Designing a minibinder against a DUF2867 domain-containing protein

Our starting design is a 92-residue minibinder, and its target is a DUF2867 domain-containing protein from Actinomycetes.

Target sequence: MTDKRAGTPHGDGPHGEGPGADGPSDGGPATGGPAGGGPAGGGPSALDGVIPTWDRRERHRLPVSADAGTVIRAAEELTWGEVPSFRRTMAAAGMGRVRFSRERPVLSMFLDNGFRMLHRSEDQLVVGGIERISRKQPIVAMGEEPAAEFRDFEAPSHILIAFDFRYADGVLTTETRVRCTDAKARRLFGAYWFVIRPGSGAIRHIWLRGIRRRVLRGQDGLQSGAR

Starting design: DDDDLLDSLSLSSSSSSYSFFDEDAFRRFLDSVRGFFDDPDSFSPREARRALADARMYFLLEPFGDGPYGIRLFLLYLKVRRKVRRYLRRRR

Predicted structure:
């Protein structure tokens, strides 16, 4: 009696495409129970609140010893000038095609290009955007309640992308989730992801290390400035 | 449609003070692709292959894969690749 159940009609069709994240995708769902992570700042993730189901997920983490507010503020404020190893590598690989605005936050690359802050609290922030496939305005303009509009978005031929920075129990975590609203979007993003995944992961680690460096430099500055 | 994609990349490059790409080089690249889309026969095969190589390079230089540039550059690369392959096939 082997595993011939896979061919049953019960598993054939999509039963619910709306909330239909039925089970484990790449990392398995976080068990964000009532006592998960940490009490005040480590509760269920805000990312779960805006994108509870996904087609793709990537998570990276790095220990950082500081208060949550300092860490999340550092994530929000980290500039391109503060990630010099990335800046040098990309300048060399680009052969004159790449030029960084050193003084600007890395996060502004998203926020100035149609992505929205979906959540910002002491211990986490969430940024997300909704991409239309092949449209004049490829980023959906979200209104006054972007978290709800993002969470409830279902129009076909779109790709929802959200990522967070979350601090709990001495660990800074960043997670990216992608939900595609139809099969065409899923195939496009899958092809794209296959190509960029190794570089994307490396960049996330560089980003986290930059944030930690900024946090530690701020602590050293406080010690020096305690004159 | 093709103009919409190119326009969206131009607006992202010019409306954002956080340009990741050198603006002059990127603008020239987009202008070259637009010229190829509008009149492929005015391009030599070498120029067409260069446009494809540039489209691939810009796509691969986008490091985050998270959306504001990456998906659009990937879409552009796919369109350029299809059109260049068709153009080269016709000339054989």
């Amino acid at each position: 009696m082997t595993d011939k159940r896979a061919g049953t009609p019960h598993g054939d069709g999509p039963h619910g495409e709306g909330p239909g994240a039925d089970g484990p995708s790449d990392g398995g769902p976080a068990t964000g129970g009532p006592a998960g992570g940490g009490p005040a700042g480590g509760g269920p993730s805000a990312l779960d609140g805006v994108i509870p189901t996904w087609d793709r997920r990537e998570r990276h983490r790095l220990p950082v010893s500081a208060d949550a507010g300092t860490v999340i503020r550092a994530a929000e404020e980290l500039t391109w000038g503060e990630v010099p190893s990335f800046r040098r590598t990309m300048a060399a690989a680009g052969m004159g095609r790449v030029r960084f605005s050193r003084e600007r936050p890395v996060l502004s690359m998203f926020l100035d290009n149609g992505f929205r802050m979906l959540h910002r609290s002491e211990d986490q922030l969430v940024v997300g955007g909704i991409e239309r496939i092949s449209r004049k305005q490829p980023i959906v303009a979200m209104g006054e309640e972007p978290a709800a509009e993002f969470r409830d978005f279902e129009a076909p031929s779109h790709i929802l992308i959200a990522f967070d920075f979350r601090y709990a129990d001495g660990v800074l975590t960043t997670e990216t989730r992608v939900r595609c609203t139809d099969a065409k979007a899923r195939r496009l993003f899958g092809a794209y992801w296959f190509v960029i995944r190794p570089g994307s992961g490396a960049i996330r680690h560089i980003w986290l290390r930059g944030i930690r460096r900024r946090v530690l430099r701020g602590q050293d500055g406080l010690q020096s400035g305690a004159r | 449609d093709d103009d919409d994609l190119l326009d969206s990349l131009s607006l992202s490059s010019s409306s954002s003070s956080y340009s990741f790409f050198d603006e002059d080089a990127f603008r020239r690249f987009l202008d070259s692709v637009r010229g190829f889309f509008d009149d492929p026969d005015s391009f030599s095969p070498r120029e067409a292959r260069r446009a494809l190589a540039d489209a691939r390079m810009y796509f691969l230089l986008e490091p985050f894969g998270d959306g504001p540039y990456g998906i659009r550059l990937f879409l552009l690369y796919l369109k350029v690749r299809r059109k260049v392959r068709r153009y080269l096939r016709r000339r054989r």

How does the binder sit? A central loop places F64 among the target's W80, V106, M109, F110, I203 and W207. Binder helix 4 lies against target L188 and Y192, while binder D22, D54, M57 and Y58 gather around target R97. All structures and binding effects here are computed predictions, not measurements. Each step alters the parent sequence, meaning the best design so far, and every replacement is in the binder.

1. Is the predicted effect of D66Y on affinity positive, negative, or null? Result: Positive. The loop aspartate forms a salt bridge with target R204; tyrosine instead rests against that arginine and reaches target I161 and T176. An aromatic ring filling this partly nonpolar space is probably worth more than the charge pair. D66Y enters the parent sequence.

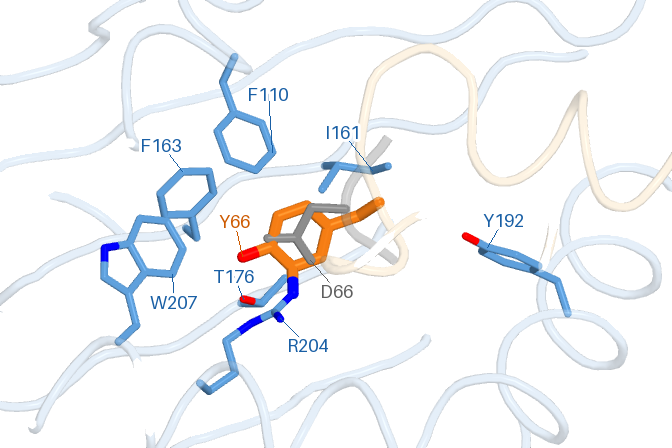
D66Y, with the old side chain gray, the new one orange, and target residues including I161, T176 and R204 blue. These views use one predicted model apiece and draw its polar contacts as dashes; the text follows the consensus of the predictions, so the two can differ.

2. Might the I71L variant be expected to bind more poorly? Result: No; binding should be similar. In helix 4, isoleucine touches target L188, F189 and Y192, whereas leucine keeps only Y192. An equally large hydrophobic side chain apparently suffices despite its different branching. We keep I71.

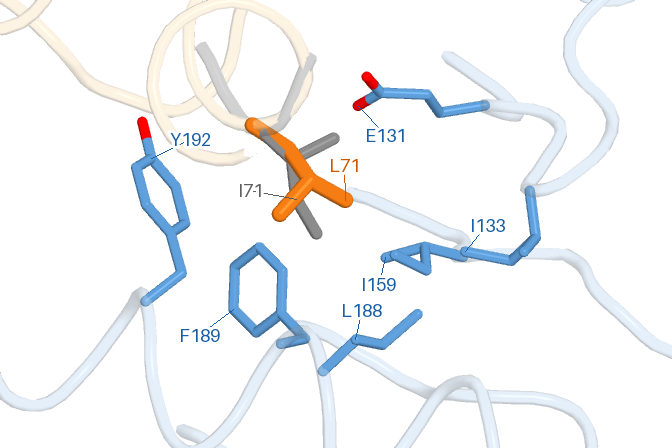
I71L beside target L188, F189 and Y192.

3. Can you tell me what L75T does to predicted affinity? Result: Leaves it about unchanged. The helix 4 leucine leans on target L188, which the shorter threonine only grazes. That hydrophobic contact seems to contribute little, and the parent sequence stands.

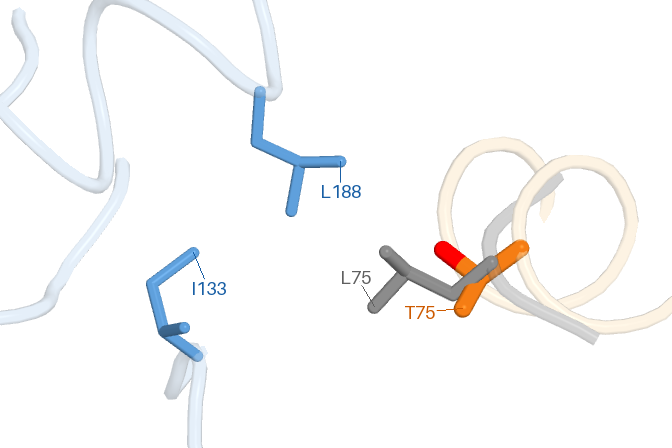
L75T with target I133 and L188.

4. Is the computed effect of M57K positive, negative, or null? Result: Strongly negative. Methionine in helix 3 lies along target R97, while lysine shifts to target A93. The salt bridge from binder D54 to R97 disappears, as does the backbone hydrogen bond between binder F20 and target R99. A positive charge beside the arginine plausibly unsettles this whole patch. M57K is dropped.

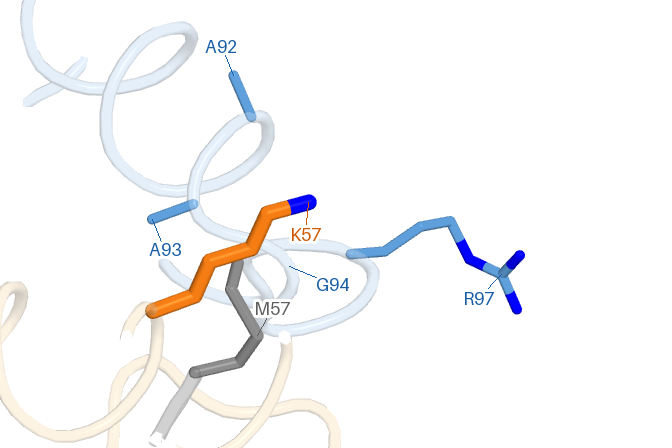
M57K near target A93, G94 and R97.

5. Should we expect D4S+D7E+Y58H to bind more poorly? Result: Yes, much poorer binding is expected. In helix 1, position 4 only brushes target K136 before and after, but position 7 gives up its salt bridge to that lysine. In helix 3, histidine loses the tyrosine's contact with target R97, and binder D22 loses its backbone hydrogen bond there too. Either patch could be responsible, so we cannot blame one replacement. None is kept.

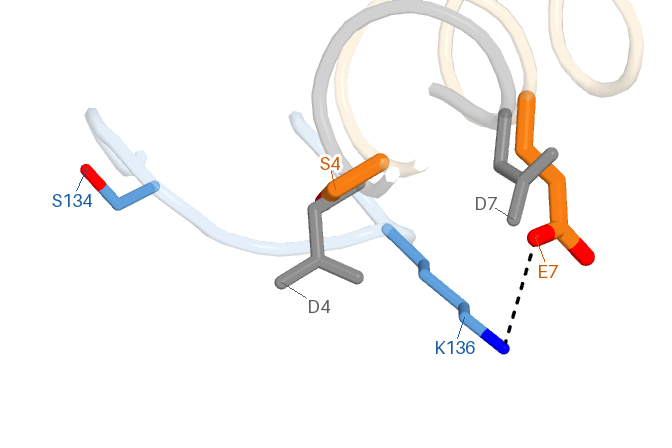
D4S+D7E with target S134 and K136.

6. What does L75Q do to modelled affinity? Result: Raises it. Glutamine preserves the contact with target L188 and adds a hydrogen bond to the backbone of target I133. Elsewhere, binder Y66 gains a hydrogen bond to target W193. Since threonine brought no gain, the likely advantage is a polar group with enough reach. L75Q is carried forward.

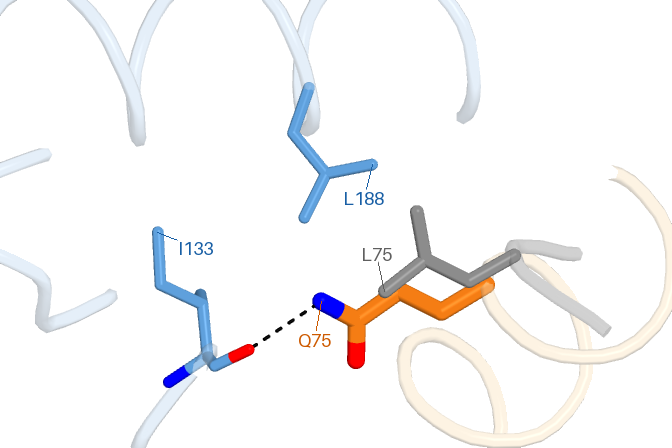
L75Q with target I133 and L188.

7. Is Y69D predicted to be positive, negative, or null for affinity? Result: Negative. The loop tyrosine spreads across target N113, P138 and I139, and aspartate holds none of them. Losing the broad ring could explain this, though the added charge might also matter. Y69 stays.

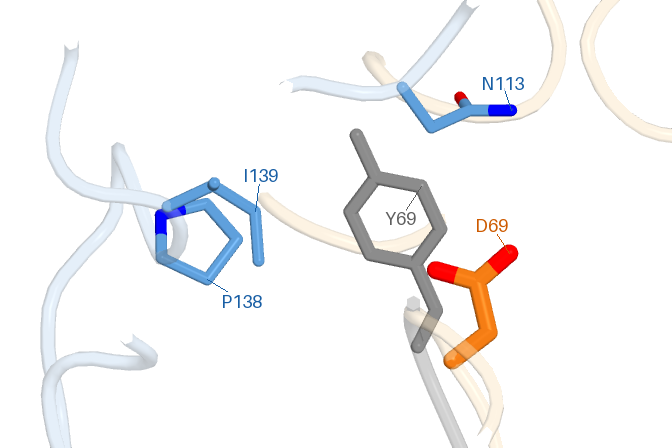
Y69D beside target N113, P138 and I139.

8. Might S19D be expected to weaken binding? Result: No; binding should be similar. The loop serine just skims target R99, and aspartate makes a hydrogen bond to target S101. Meanwhile binder D22 loses its salt bridge with R99, so gain and loss may cancel. The parent sequence keeps serine.

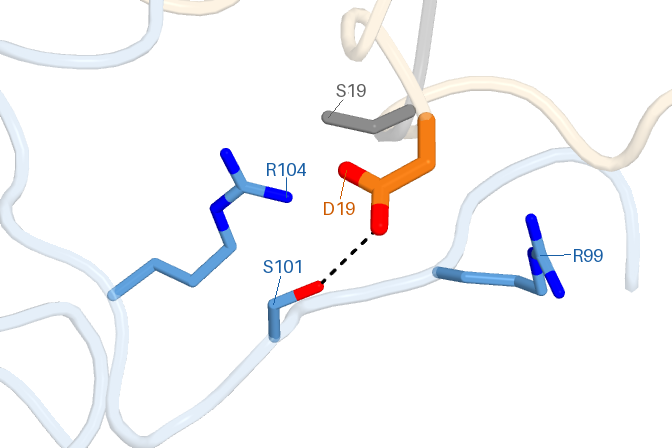
S19D with target R99, S101 and R104.

9. What would you say Y69S does to predicted affinity? Result: Lowers it. Serine also gives up the tyrosine's contacts with target N113, P138 and I139. A neutral and a charged replacement now both fall short, which points to the missing ring as the shared cause. We retain tyrosine.

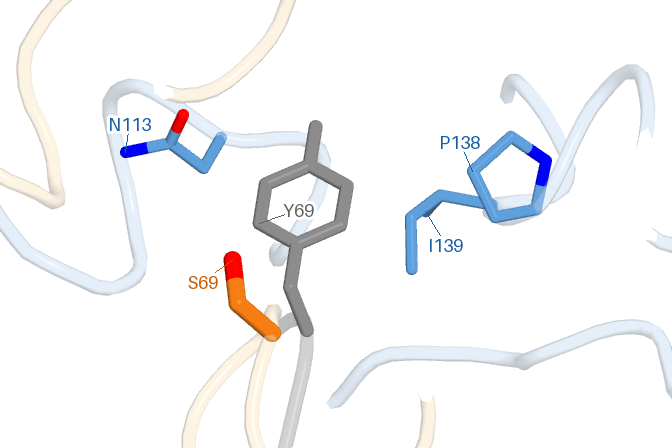
Y69S beside target N113, P138 and I139.

10. Is the modelled effect of D54M+P63K+F74I positive, negative, or null? Result: Strongly negative. In the parent sequence, D54 pairs with target R97, P63 nestles against target W80, F86 and M109, and F74 covers target L188, A191 and Y192. The variant cannot be placed reliably on the target, so its contacts are unknown. Removing a salt bridge, putting charge in a greasy site and shrinking an aromatic side chain are all possible causes. The set is discarded.

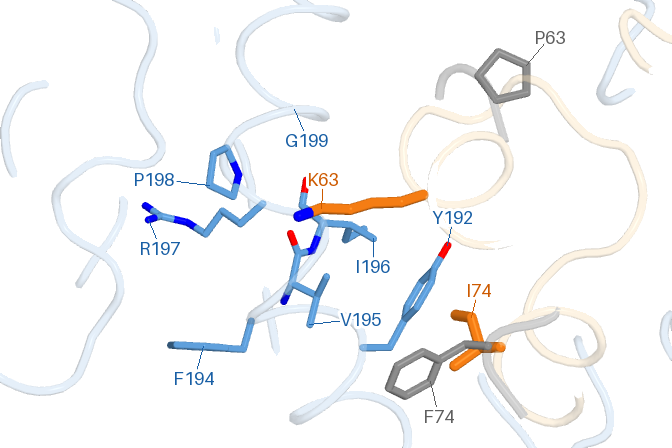
P63K+F74I, with the variant overlaid on the parent's pose and target residues including Y192, V195 and I196.

11. Would you expect A51L+M57L+E62V to bind more poorly? Result: No; it is predicted to bind better. Position 51 in helix 3 has no lasting target contact either way, leucine at 57 lies against target R97 as methionine did, and loop position 62 loses a glancing touch on target M109. The gains appear elsewhere: binder P63 meets target F100, binder I71 meets target E131, and binder R72 hydrogen-bonds to the backbone of target K136. Binder Y66, however, loses its bond to target W193. The interface may settle differently, but no single replacement can take the credit. All three join the parent sequence.

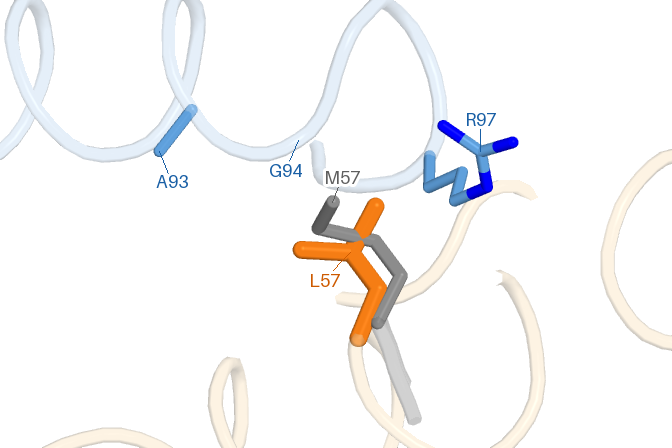
M57L near target A93, G94 and R97.

12. What does L11E+S19D+A25P do to computed affinity? Result: Leaves it much the same. Glutamate at 11 in helix 1 gains a salt bridge to target K136, aspartate at 19 gains one to target R104, and proline at 25 in helix 2 comes just within reach of target G96. Binder S17 loses a backbone hydrogen bond to target N113. Charge pairs compete with water, which may explain the lack of benefit. None is adopted.

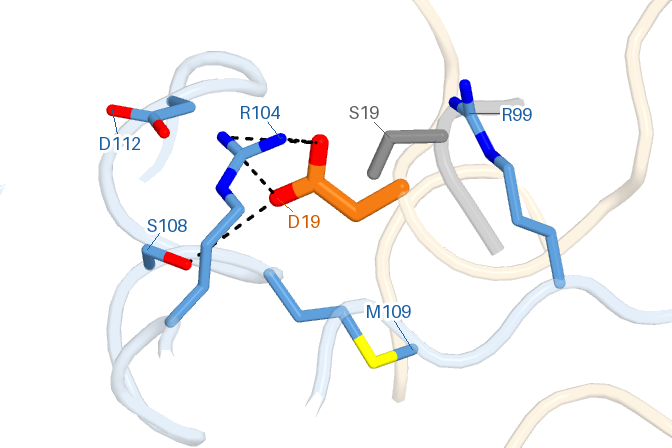
S19D with target residues including R99 and R104.

13. Is the expected effect of K83R positive, negative, or null? Result: Essentially null. Neither side chain engages the target from this part of helix 4, and the charge is conserved, so the interface presumably notices little. K83 remains.

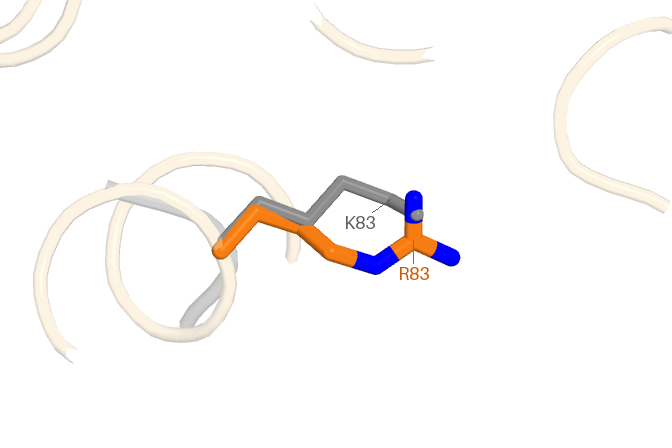
K83R, with no target residue near enough to draw.

14. Might the Q75N variant bind more poorly? Result: Yes, poorer binding is expected. Asparagine carries the same amide on a side chain one carbon shorter. It loses both the hydrogen bond and the packing with target I133, and scarcely reaches target L188. This supports our inference that reach matters here, and we keep glutamine.

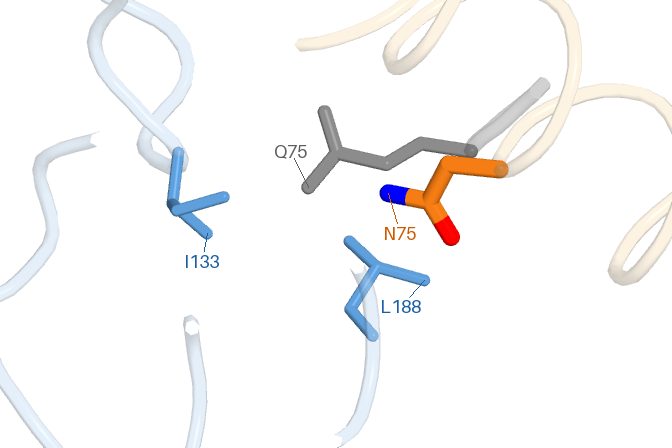
Q75N with target I133 and L188.

15. Can you tell me what R56K does to predicted affinity? Result: Leaves it about unchanged. Neither basic residue makes a persistent target contact from this helix 3 position. Losses elsewhere, including binder F59 against target I196, seem to cost little. R56 stays.

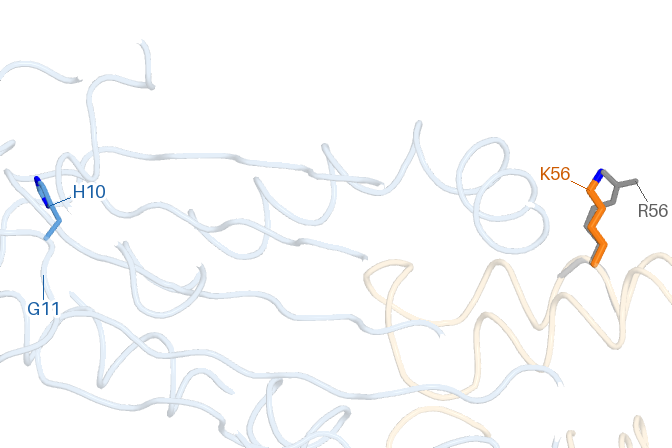
R56K with target H10 and G11.

16. Is the computed effect of K79R positive, negative, or null? Result: Essentially null. Lysine in helix 4 stays clear of the target, while arginine brings its positive charge near target R135. A new hydrogen bond from binder R72 to the backbone of target S134 may offset any repulsion. K79R is not kept.

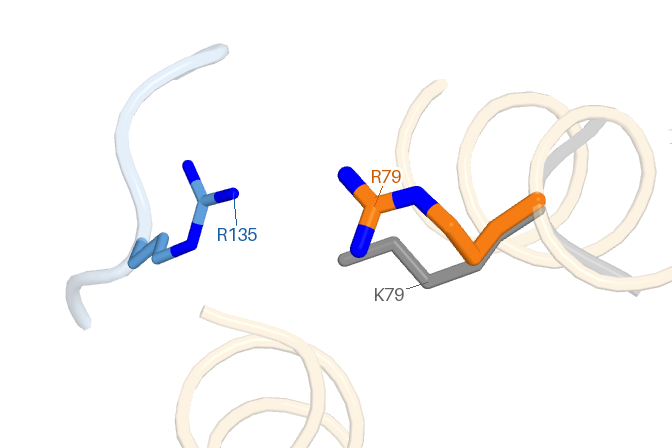
K79R beside target R135.

The best design is therefore the one from step 11, carrying A51L+M57L+E62V+D66Y+L75Q. It is predicted to bind far better than the start, and its interface is modelled with confidence.

Final design: DDDDLLDSLSLSSSSSSYSFFDEDAFRRFLDSVRGFFDDPDSFSPREARRLLADARLYFLLVPFGYGPYGIRLFQLYLKVRRKVRRYLRRRR

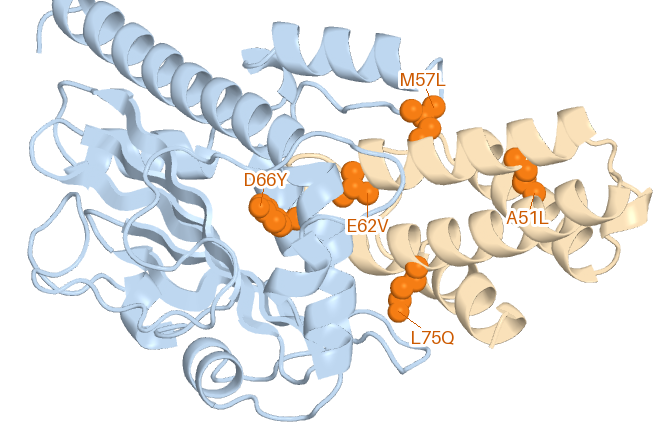
The whole final complex, with the target pale blue, the binder pale orange and side chains that differ from the start as orange spheres.

So what does this target want from a binder? The predictions favor a hydrophobic, aromatic central loop, with tyrosine at 66 reaching target I161 and T176, and tyrosine at 69 covering target N113, P138 and I139. Binder P63 and F64 fill the neighboring nonpolar site, although neither is tested alone. In helix 4, the predictions favor glutamine at 75, long enough to reach the backbone of target I133, and accept isoleucine or leucine at 71. Around target R97, the favored designs keep acidic D22 and D54, aromatic Y58, and methionine or leucine at 57.

The predictions argue against lysine at binder position 57, small polar residues at 69, and shortening the amide at 75. Extra salt bridges at the rim, and swaps between lysine and arginine away from the main contacts, bring no predicted gain.